# Editing a nanobody against a Microbacterium MarR family regulator

Target, a MarR family winged helix-turn-helix transcriptional regulator: MNSDRRLEAILRVRDELTTVSRRGTARARQMTEVLTVIERALVNYIANNPGSRAIDIARFLGLNKSTVSRQLTSLHERGFVDVHVDPDDQRNRSLVLTEAGQRERARVDDGVFDAVVARVADWDDDEIARFADALTRFNNAEV

Starting nanobody (VHH): DVQLQASGGGSVQAGGSLRLSCVASQNLDTFTSLGWYRQVPGSQRERVALIAKKITIYAGSVEGRFTISRDNAKNSIYLQMNNLKPEDSAVYYCRARSDPEYWGQGTQVTVSS

In silico complex, binder last:
Amino acid sequence: MNSDRRLEAILRVRDELTTVSRRGTARARQMTEVLTVIERALVNYIANNPGSRAIDIARFLGLNKSTVSRQLTSLHERGFVDVHVDPDDQRNRSLVLTEAGQRERARVDDGVFDAVVARVADWDDDEIARFADALTRFNNAEV
Amino acid sequence: DVQLQASGGGSVQAGGSLRLSCVASQNLDTFTSLGWYRQVPGSQRERVALIAKKITIYAGSVEGRFTISRDNAKNSIYLQMNNLKPEDSAVYYCRARSDPEYWGQGTQVTVSS
């Protein structure tokens, strides 16, 4: 593959990722979704990493801690996240989902699942598998 | 406004069969996916079967026993449930999605040992 074709493919990947992100945001607004895209990411991280702290989430998601803290406060006030404070160190706050948070996560996961099914409904099984493998490799890259 | 009317539930002994039906108020081709979900009191609603173009998906617990199908002429979606088990007892809901999603009112399935 010459350098012009490689650059063109990279630019297409950039543009397609931008479209995926914008489409997700527009869907949330149109459907009056309970959780924003960022809030979904926080809820998913906490579900997979119970007892995690805001700084751990910020590192993983590439967000600054103050942004994550504001979003977690909103989720806590809305009953989706519990905050456990270490009585010996008030700065040590660990996070778990409430039952309502787990239910909302499941609902969001179902919606994302349906959106993916709708997009690949005409694809062959091998095409879907190759796409999933490529995304996994992309998301696992060390940067 | 889309309406879905579910029917066909009932009581049956383990090993028996039931066929659920769901009539939509509009052509099924207007939806991107069609499915059946079930819910036991105190639990979350779970996906049982889904159909969208080339894709048909079943929950692992029902694979090989349940079959989703559609009849476009009747605007109807079906769930054929064979070799029923007590753990299949639930309220079954049909669902149609075109952003937004629409739900039937539910039909009770009860499987006794």
């Amino acid at each position: 593959m010459n350098s012009d074709r490689r650059l063109e493919a990279i630019l297409r990947v950039r543009d397609e990722l931008t479209t995926v992100s914008r489409r997700g945001t527009a869907r949330a607004r149109q459907m009056t979704e309970v959780l924003t895209v960022i809030e979904r990411a926080l809820v998913n991280y906490i579900a997979n990493n119970p007892g995690s702290r805001a700084i751990d989430i910020a590192r993983f998601l590439g967000l600054n801690k103050s942004t994550v803290s504001r979003q977690l406060t909103s989720l806590h006030e809305r009953g989706f996240v519990d905050v456990h404070v270490d009585p010996d160190d008030q700065r040590n706050r660990s996070l778990v989902l409430t039952e309502a948070g787990q239910r909302e996560r499941a609902r969001v996961d179902d919606g994302v699942f349906d959106a993916v099914v709708a997009r690949v409904a005409d694809w062959d099984d091998d095409e879907i598998a190759r796409f999933a493998d490529a995304l996994t490799r992309f998301n696992n890259a060390e940067v | 406004d889309v309406q879905l009317q579910a029917s066909g539930g009932g009581s049956v002994q383990a090993g028996g069969s039931l066929r659920l039906s769901c009539v939509a108020s509009q052509n099924l081709d207007t939806f991107t996916s069609l499915g059946w979900y079930r819910q036991v009191p105190g639990s979350q609603r779970e996906r049982v079967a889904l159909i969208a173009k080339k894709i048909t998906i079943y929950a692992g617990s029902v694979e090989g026993r349940f079959t989703i199908s559609r009849d476009n002429a009747k605007n109807s979606i079906y769930l054929q449930m064979n070799n029923l088990k007590p753990e299949d007892s639930a309220v079954y809901y049909c669902r149609a999605r075109s952003d937004p999603e629409y739900w039937g009112q539910g039909t009770q399935v009860t499987v006794s040992s």

The site was largely helical, taking in target Arg27, Gln30, Met31 and residues from Glu99 to Ala118, along with loop residues Ala121 and Asp122. The starting binder's CDR2 lay against target Phe113 and that loop, its CDR3 faced Arg27 and Asp114, and its framework reached Asp110. Numbering is sequential along each chain and follows no antibody scheme.

All structures and binding effects here were computed, not measured. Each design was built from and compared with the working design, the best one up to that point.

## p.Lys53Gly + p.Ile55Val + p.Ile57Leu

The predicted grip of the p.Lys53Gly + p.Ile55Val + p.Ile57Leu variant loosened greatly. In CDR2, Lys53 had formed a salt bridge with target Asp122, Ile55 had rested on target Val120 and Ala121, and Ile57 on target Phe113. The variant had no reliable placement, so lost charge pairing and altered hydrophobic fit were only possible causes.

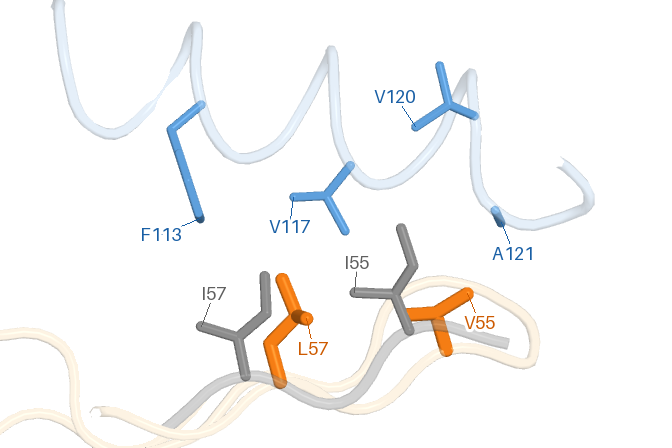
Edits p.Ile55Val + p.Ile57Leu near target Phe113, Val120 and Ala121, with old side chains gray, new ones orange and target residues blue. These views use one predicted model apiece and draw its polar contacts as dashes; the text goes by what most predictions agree on, which may be fewer bonds.

## p.Ile55Val + p.Ile57Leu + p.Arg97Leu

The prediction was that p.Ile55Val + p.Ile57Leu + p.Arg97Leu weakened binding severely. The CDR3 edit removed a positive charge from beside target Arg27, yet no dependable pose emerged. Suspicion fell on the isoleucine edits shared with the previous design, though neither was tested alone.

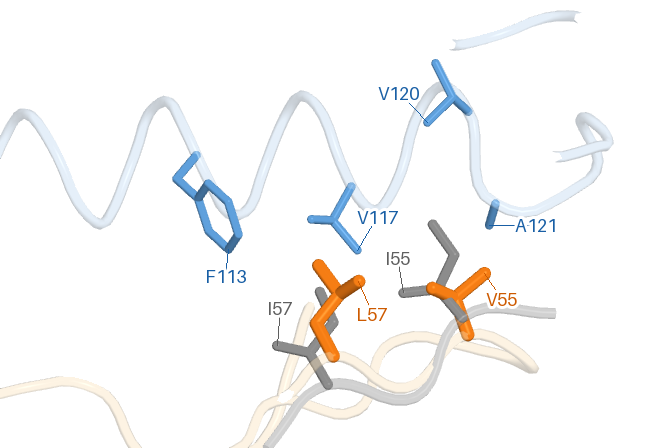
Edits p.Ile55Val + p.Ile57Leu beside target Phe113, Val117 and Ala121.

## p.Arg97Leu + p.Asp99Gly

For the binder carrying p.Arg97Leu + p.Asp99Gly, modelled association was favored over the starting design. In CDR3, Leu97 kept the contact with target Asp114 without holding a like charge near target Arg27. Binder Gly99 gave up the aspartate's salt bridge to that arginine and made no lasting contact. Relief of repulsion may have outweighed the loss. This became the working design.

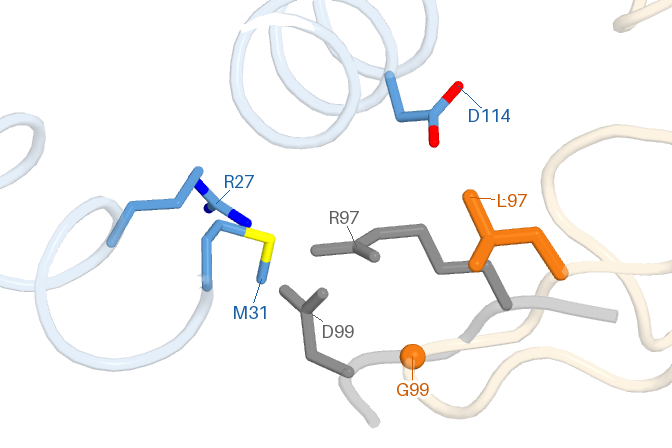
Edits p.Arg97Leu + p.Asp99Gly with target Arg27, Met31 and Asp114.

## p.Lys53Leu + p.Ile57Met

The pair p.Lys53Leu + p.Ile57Met worsened predicted binding sharply and left the binder's position unresolved. Leucine could not reproduce the salt bridge from binder Lys53 to target Asp122, and flexible methionine may have fitted target Phe113 less well than branched isoleucine.

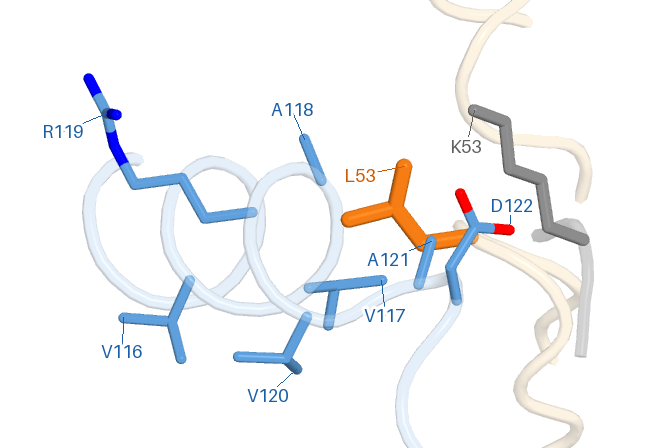
Edit p.Lys53Leu, laid onto the earlier pose, near target Ala121 and Asp122.

## p.Ala52Tyr + p.Lys54Tyr

With p.Ala52Tyr + p.Lys54Tyr, the computed grip became far looser. Binder Ala52 had only grazed target Val117 and Ala121, while binder Lys54 had hydrogen-bonded to the target loop's backbone and paired with its Asp124. No trustworthy pose was found. A ring may have been too bulky at binder position 52, and tyrosine at 54 could not keep the salt bridge.

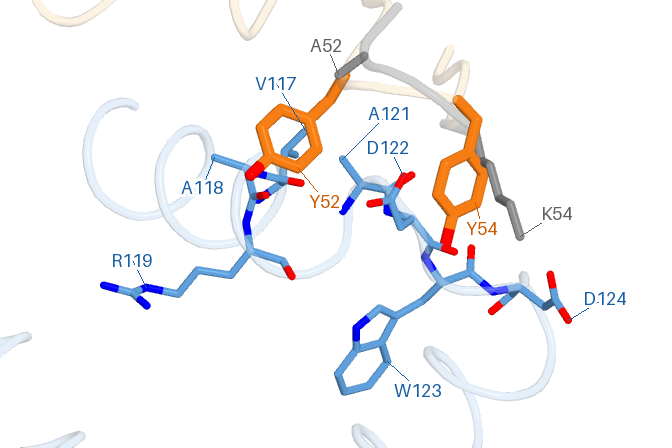
Edits p.Ala52Tyr + p.Lys54Tyr, laid onto the earlier pose, near target Val117, Ala121 and Asp124.

## p.Leu50Asp + p.Ala52Gly + p.Lys53Arg

Binding was expected to be much weaker after p.Leu50Asp + p.Ala52Gly + p.Lys53Arg. In CDR2, Leu50 had brushed target Phe113, Asp114 and Val117, a hydrophobic and acidic patch likely to disfavor aspartate. Without a reliable pose, that effect could not be separated from glycine's flexibility or arginine's bulk.

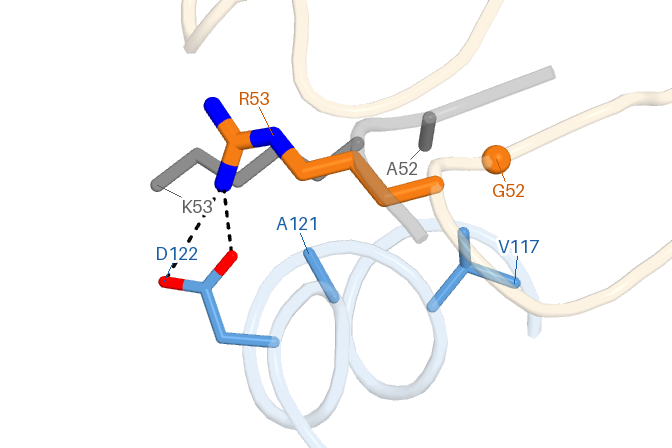
Edits p.Ala52Gly + p.Lys53Arg with target Val117, Ala121 and Asp122.

## p.Ile57Pro + p.Arg95Asn + p.Leu97Lys

For p.Ile57Pro + p.Arg95Asn + p.Leu97Lys, predicted association was strongly disfavored relative to the working design, and the bound geometry was uncertain. Asparagine lacked the charge that had tied binder Arg95 to target Asp114. Proline may have distorted the binder strand facing target Phe113, and lysine returned a positive charge to binder position 97.

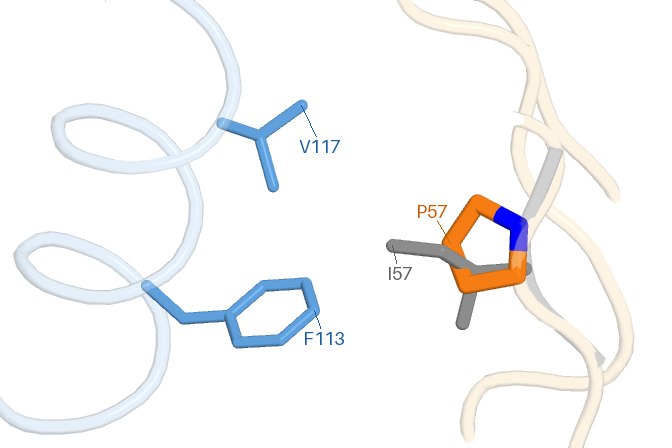
Edit p.Ile57Pro, overlaid on the earlier pose, by target Phe113 and Val117.

## p.Lys53Tyr + p.Ile55Val

The edits p.Lys53Tyr + p.Ile55Val made computed binding far worse. They removed the charge that had paired with target Asp122 and shortened the side chain lying on target Val120 and Ala121. Either could have mattered, but no credible complex was available to show how.

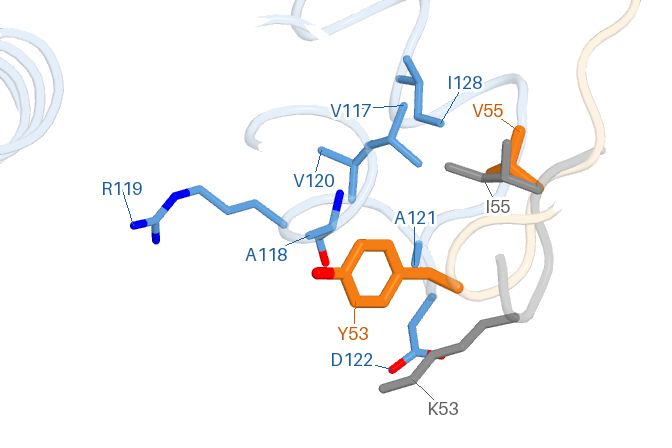
Edits p.Lys53Tyr + p.Ile55Val, overlaid on the earlier pose, by target Val120, Ala121 and Asp122.

## p.Leu50Ile + p.Ala52Thr + p.Ile57Leu

The modelled grip of the p.Leu50Ile + p.Ala52Thr + p.Ile57Leu variant slackened greatly, with no settled pose. These CDR2 positions had faced the target helix around Phe113 and Val117. Leucine and isoleucine differ only in branching, so shape may have counted here, although threonine's polar hydroxyl was another candidate.

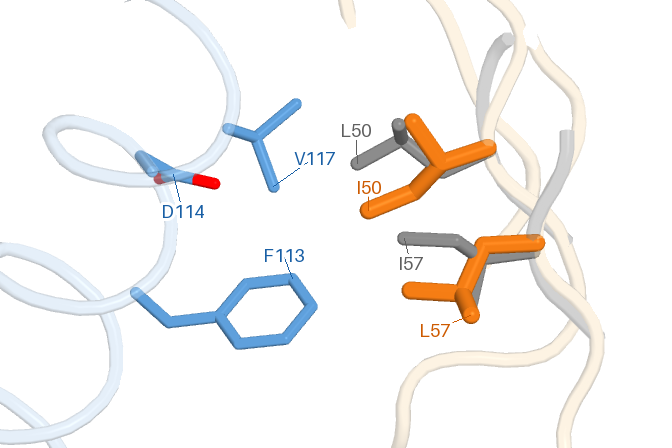
Edits p.Leu50Ile + p.Ile57Leu, laid onto the earlier pose, near target Phe113, Asp114 and Val117.

## p.Thr32Leu + p.Ala52Val + p.Glu101Asp

The prediction was that p.Thr32Leu + p.Ala52Val + p.Glu101Asp strengthened binding. In CDR1, Leu32 lay against target Asp114 and Ala115, where threonine had made no stable contact. Binder Val52 turned alanine's light touch into packing against target Val117 and Ala118. Binder Glu101 had sat near the like charge of target Asp114, whereas its replacement met target Met31 and formed a salt bridge with target Arg107.

The pose also shifted. Binder Ser33 and Tyr37 gained hydrogen bonds to target Asp114 and Asp110, respectively. Binder Gln44 left target Arg103, and binder Arg47 lost its salt bridge to target Asp110 and its contact with Phe113. Fuller packing and better charge matching probably contributed, but no edit could be credited alone. All three entered the working design.

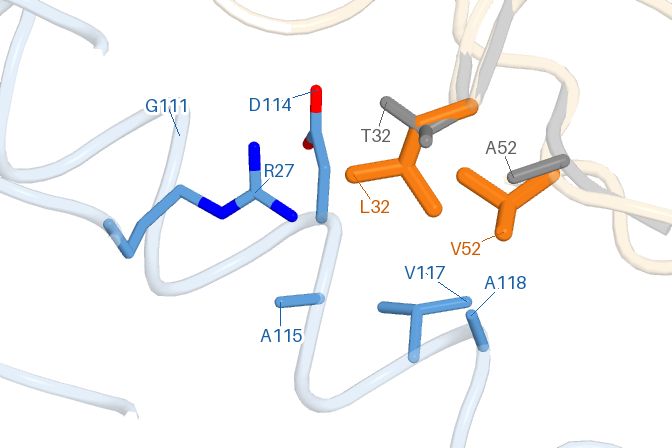
Edits p.Thr32Leu + p.Ala52Val, with the old binder laid onto the new pose, near target Asp114, Ala115, Val117 and Ala118.

## p.Ile55Thr + p.Arg95Lys + p.Leu97Phe

For the binder carrying p.Ile55Thr + p.Arg95Lys + p.Leu97Phe, computed association was heavily disfavored, and no placement was convincing. Threonine added polarity where isoleucine had covered target Val117 and Ala121. Lysine kept the charge facing target Asp114 but lacked arginine's forked hydrogen-bonding group, and phenylalanine may have crowded leucine's place against target Met31 and Asp114.

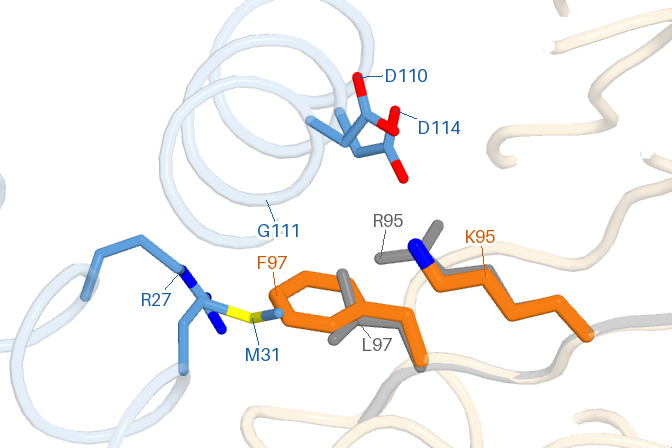
Edits p.Arg95Lys + p.Leu97Phe, overlaid on the earlier pose, by target Met31 and Asp114.

## p.Ile55Val + p.Thr56Ile + p.Gly99Asp

The combination p.Ile55Val + p.Thr56Ile + p.Gly99Asp worsened predicted binding severely. Binder Thr56 had made no persistent contact, and binder Gly99 had only skimmed target Gln30 and Met31. Thinner packing against target Val117 and Ala121, or lost glycine flexibility in CDR3, was plausible, but the pose was too uncertain to tell.

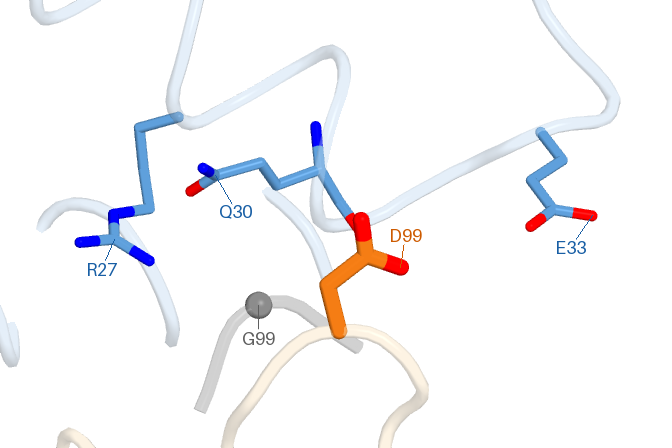
Edit p.Gly99Asp, laid onto the earlier pose, near target Arg27, Gln30 and Glu33.

## p.Leu32Ile + p.Val52Ile + p.Leu97Gln

The predicted grip of the p.Leu32Ile + p.Val52Ile + p.Leu97Gln variant loosened drastically, leaving no dependable pose. The edits moved a branch point beside target Asp114 and Ala115, added bulk against target Val117 and Ala118, and offered target Met31 a polar amide. Any of these could have spoiled a close fit.

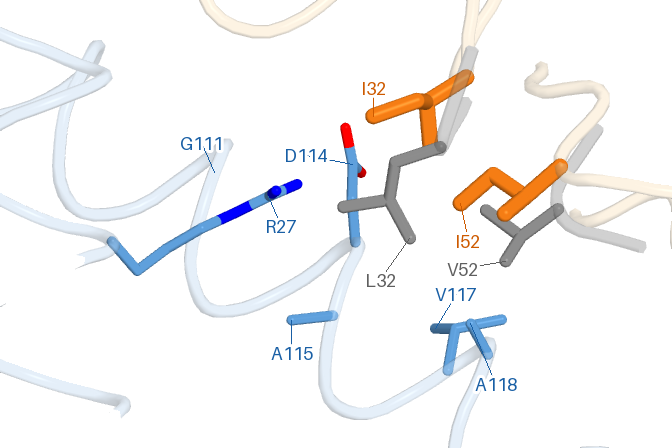
Edits p.Leu32Ile + p.Val52Ile with target Asp114, Ala115, Val117 and Ala118.

## p.Thr30Arg + p.Gly99Asp + p.Asp101Glu

Binding was expected to weaken with p.Thr30Arg + p.Gly99Asp + p.Asp101Glu. CDR1 position 30 made no lasting contact before or after. Binder Asp99 leaned on target Gln30, while binder Glu101 kept the salt bridge to target Arg107 but no longer met target Met31. In this pose the shorter acid may have fitted better, though that edit was not isolated.

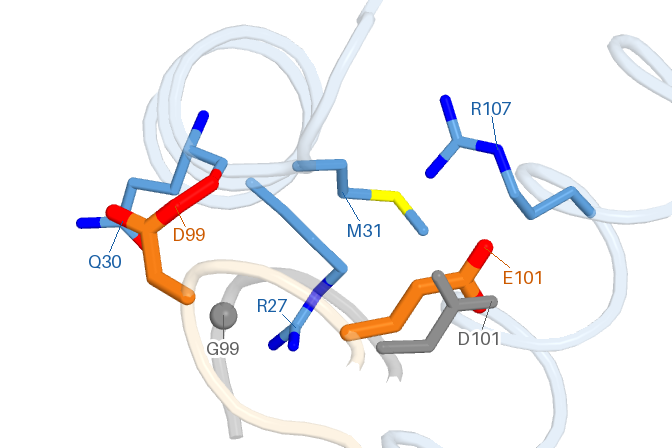
Edits p.Gly99Asp + p.Asp101Glu with target Gln30, Met31 and Arg107.

## p.Ile57Phe + p.Leu97Lys + p.Asp101Glu

For p.Ile57Phe + p.Leu97Lys + p.Asp101Glu, modelled association fell far behind the working design, and the binder could not be placed reliably. Phenylalanine may have been too large for isoleucine's seat on target Phe113 and Val117. The other edits lengthened CDR3 side chains that had rested against target Met31, giving one a positive charge.

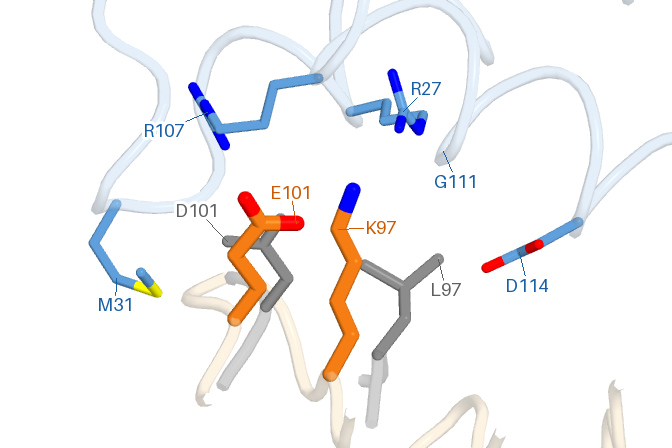
Edits p.Leu97Lys + p.Asp101Glu beside target Met31, Arg107 and Asp114.

## p.Val52Leu + p.Gly99Val

The pair p.Val52Leu + p.Gly99Val made computed binding much worse. Both edits added bulk, the first toward target Val117 and Ala118 and the second near target Gln30 and Met31. Crowding or CDR3 backbone strain was possible, but no clear pose supported either explanation.

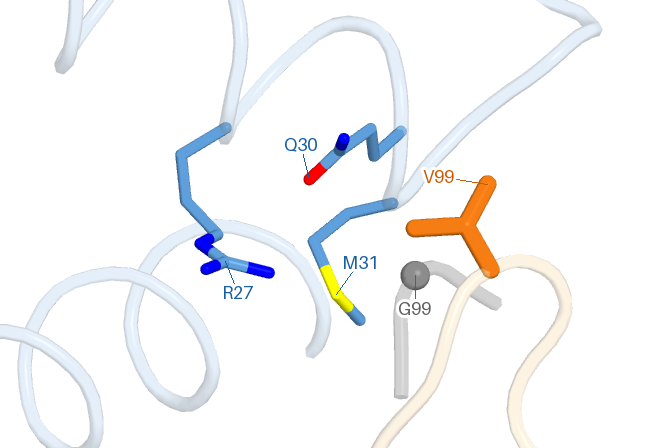
Edit p.Gly99Val, overlaid on the earlier pose, by target Arg27, Gln30 and Met31.

## p.Ile55Val + p.Leu97Arg + p.Pro100Asp

With p.Ile55Val + p.Leu97Arg + p.Pro100Asp, the predicted grip loosened greatly. Binder Val55 still met target Val117 and Ala121, and binder Asp100 lost proline's faint contact with target Gln30. Binder Arg97 traded leucine's contacts with target Met31 and Asp114 for Gly111, approaching the like charge of target Arg107.

Elsewhere, binder Leu32 came away from target Asp114 and Ala115, although binder Arg47 regained its salt bridge to target Asp110 and its contact with Phe113. Repulsion and lost packing seemed the likeliest costs.

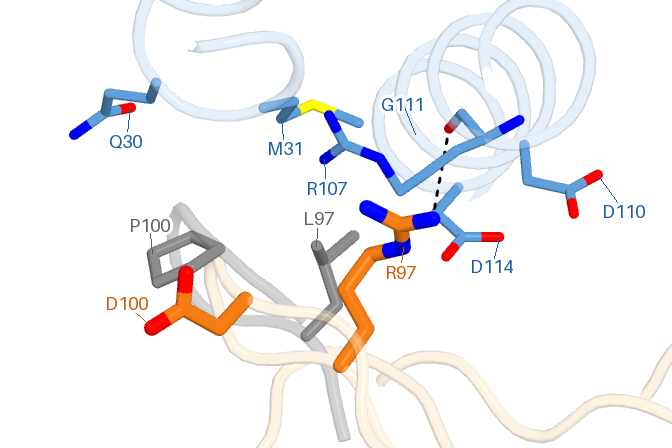
Edits p.Leu97Arg + p.Pro100Asp with target Gln30, Met31, Arg107 and Gly111.

## p.Lys54His + p.Ser98Arg + p.Pro100Arg

The prediction was that p.Lys54His + p.Ser98Arg + p.Pro100Arg strengthened binding. Binder Lys54 had no stable contact in the working design, whereas histidine lay against target Ala121 and hydrogen-bonded to its backbone. Neighboring Lys53 gained contact with target Ala118. In CDR3, position 98 still had no regular partner, and Arg100 only grazed target Gln30 and Met31. The new contacts lay mainly in CDR2, but the arginines could also have contributed. All three edits were kept.

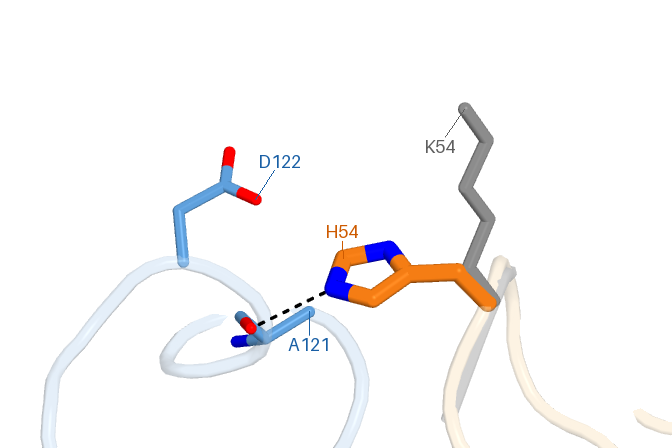
Edit p.Lys54His beside target Ala121 and Asp122.

## The final design

The best design overall carried p.Thr32Leu + p.Ala52Val + p.Lys54His + p.Arg97Leu + p.Ser98Arg + p.Asp99Gly + p.Pro100Arg + p.Glu101Asp. Its predicted binding was far better than that of the starting nanobody, with moderate confidence in the modelled interface.

Final sequence: DVQLQASGGGSVQAGGSLRLSCVASQNLDTFLSLGWYRQVPGSQRERVALIVKHITIYAGSVEGRFTISRDNAKNSIYLQMNNLKPEDSAVYYCRALRGRDYWGQGTQVTVSS

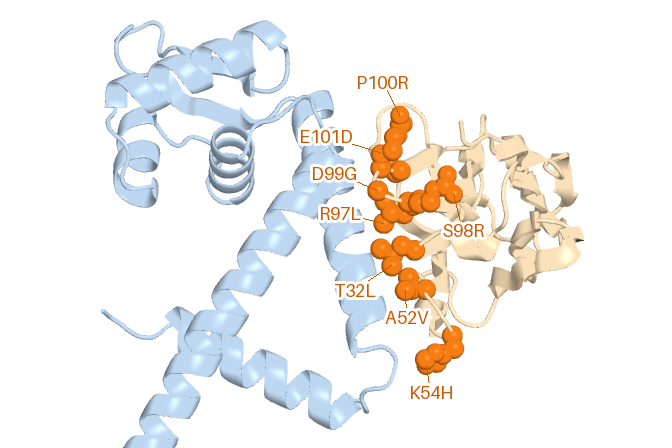
The whole final complex, with the target pale blue, the binder pale orange and side chains that differ from the start as orange spheres.

## What this target wants from a binder

The predictions favored closely fitted aliphatic side chains along the target surface from Phe113 to Ala121, supplied by binder Leu32, Leu50, Val52, Ile55 and Ile57. At the end of that stretch, binder Lys53 and His54 hydrogen-bonded to the backbone of target Ala118 and Ala121, respectively.

They also favored positive charges and hydrogen-bond donors around the target's acids. Target Asp114 was met by binder Arg95, Arg47 and Ser33, and target Asp110 by binder Arg47 and Tyr37. Beside target Met31, the preferred binder residues were a nonpolar leucine at 97 and a short acid at 101, which also paired with target Arg107.

Designs fared worse in prediction when they put a charged, polar or aromatic residue in place of binder Leu97, went larger than valine at 52, or replaced binder Leu50, Lys53, Ile55, Ile57, Arg95 or Gly99. Because edits always came in groups, these were cautions drawn from combinations, and any one edit may have been harmless. Even conservative swaps appeared among the large losses, which suggested that side-chain shape needed as much care as charge.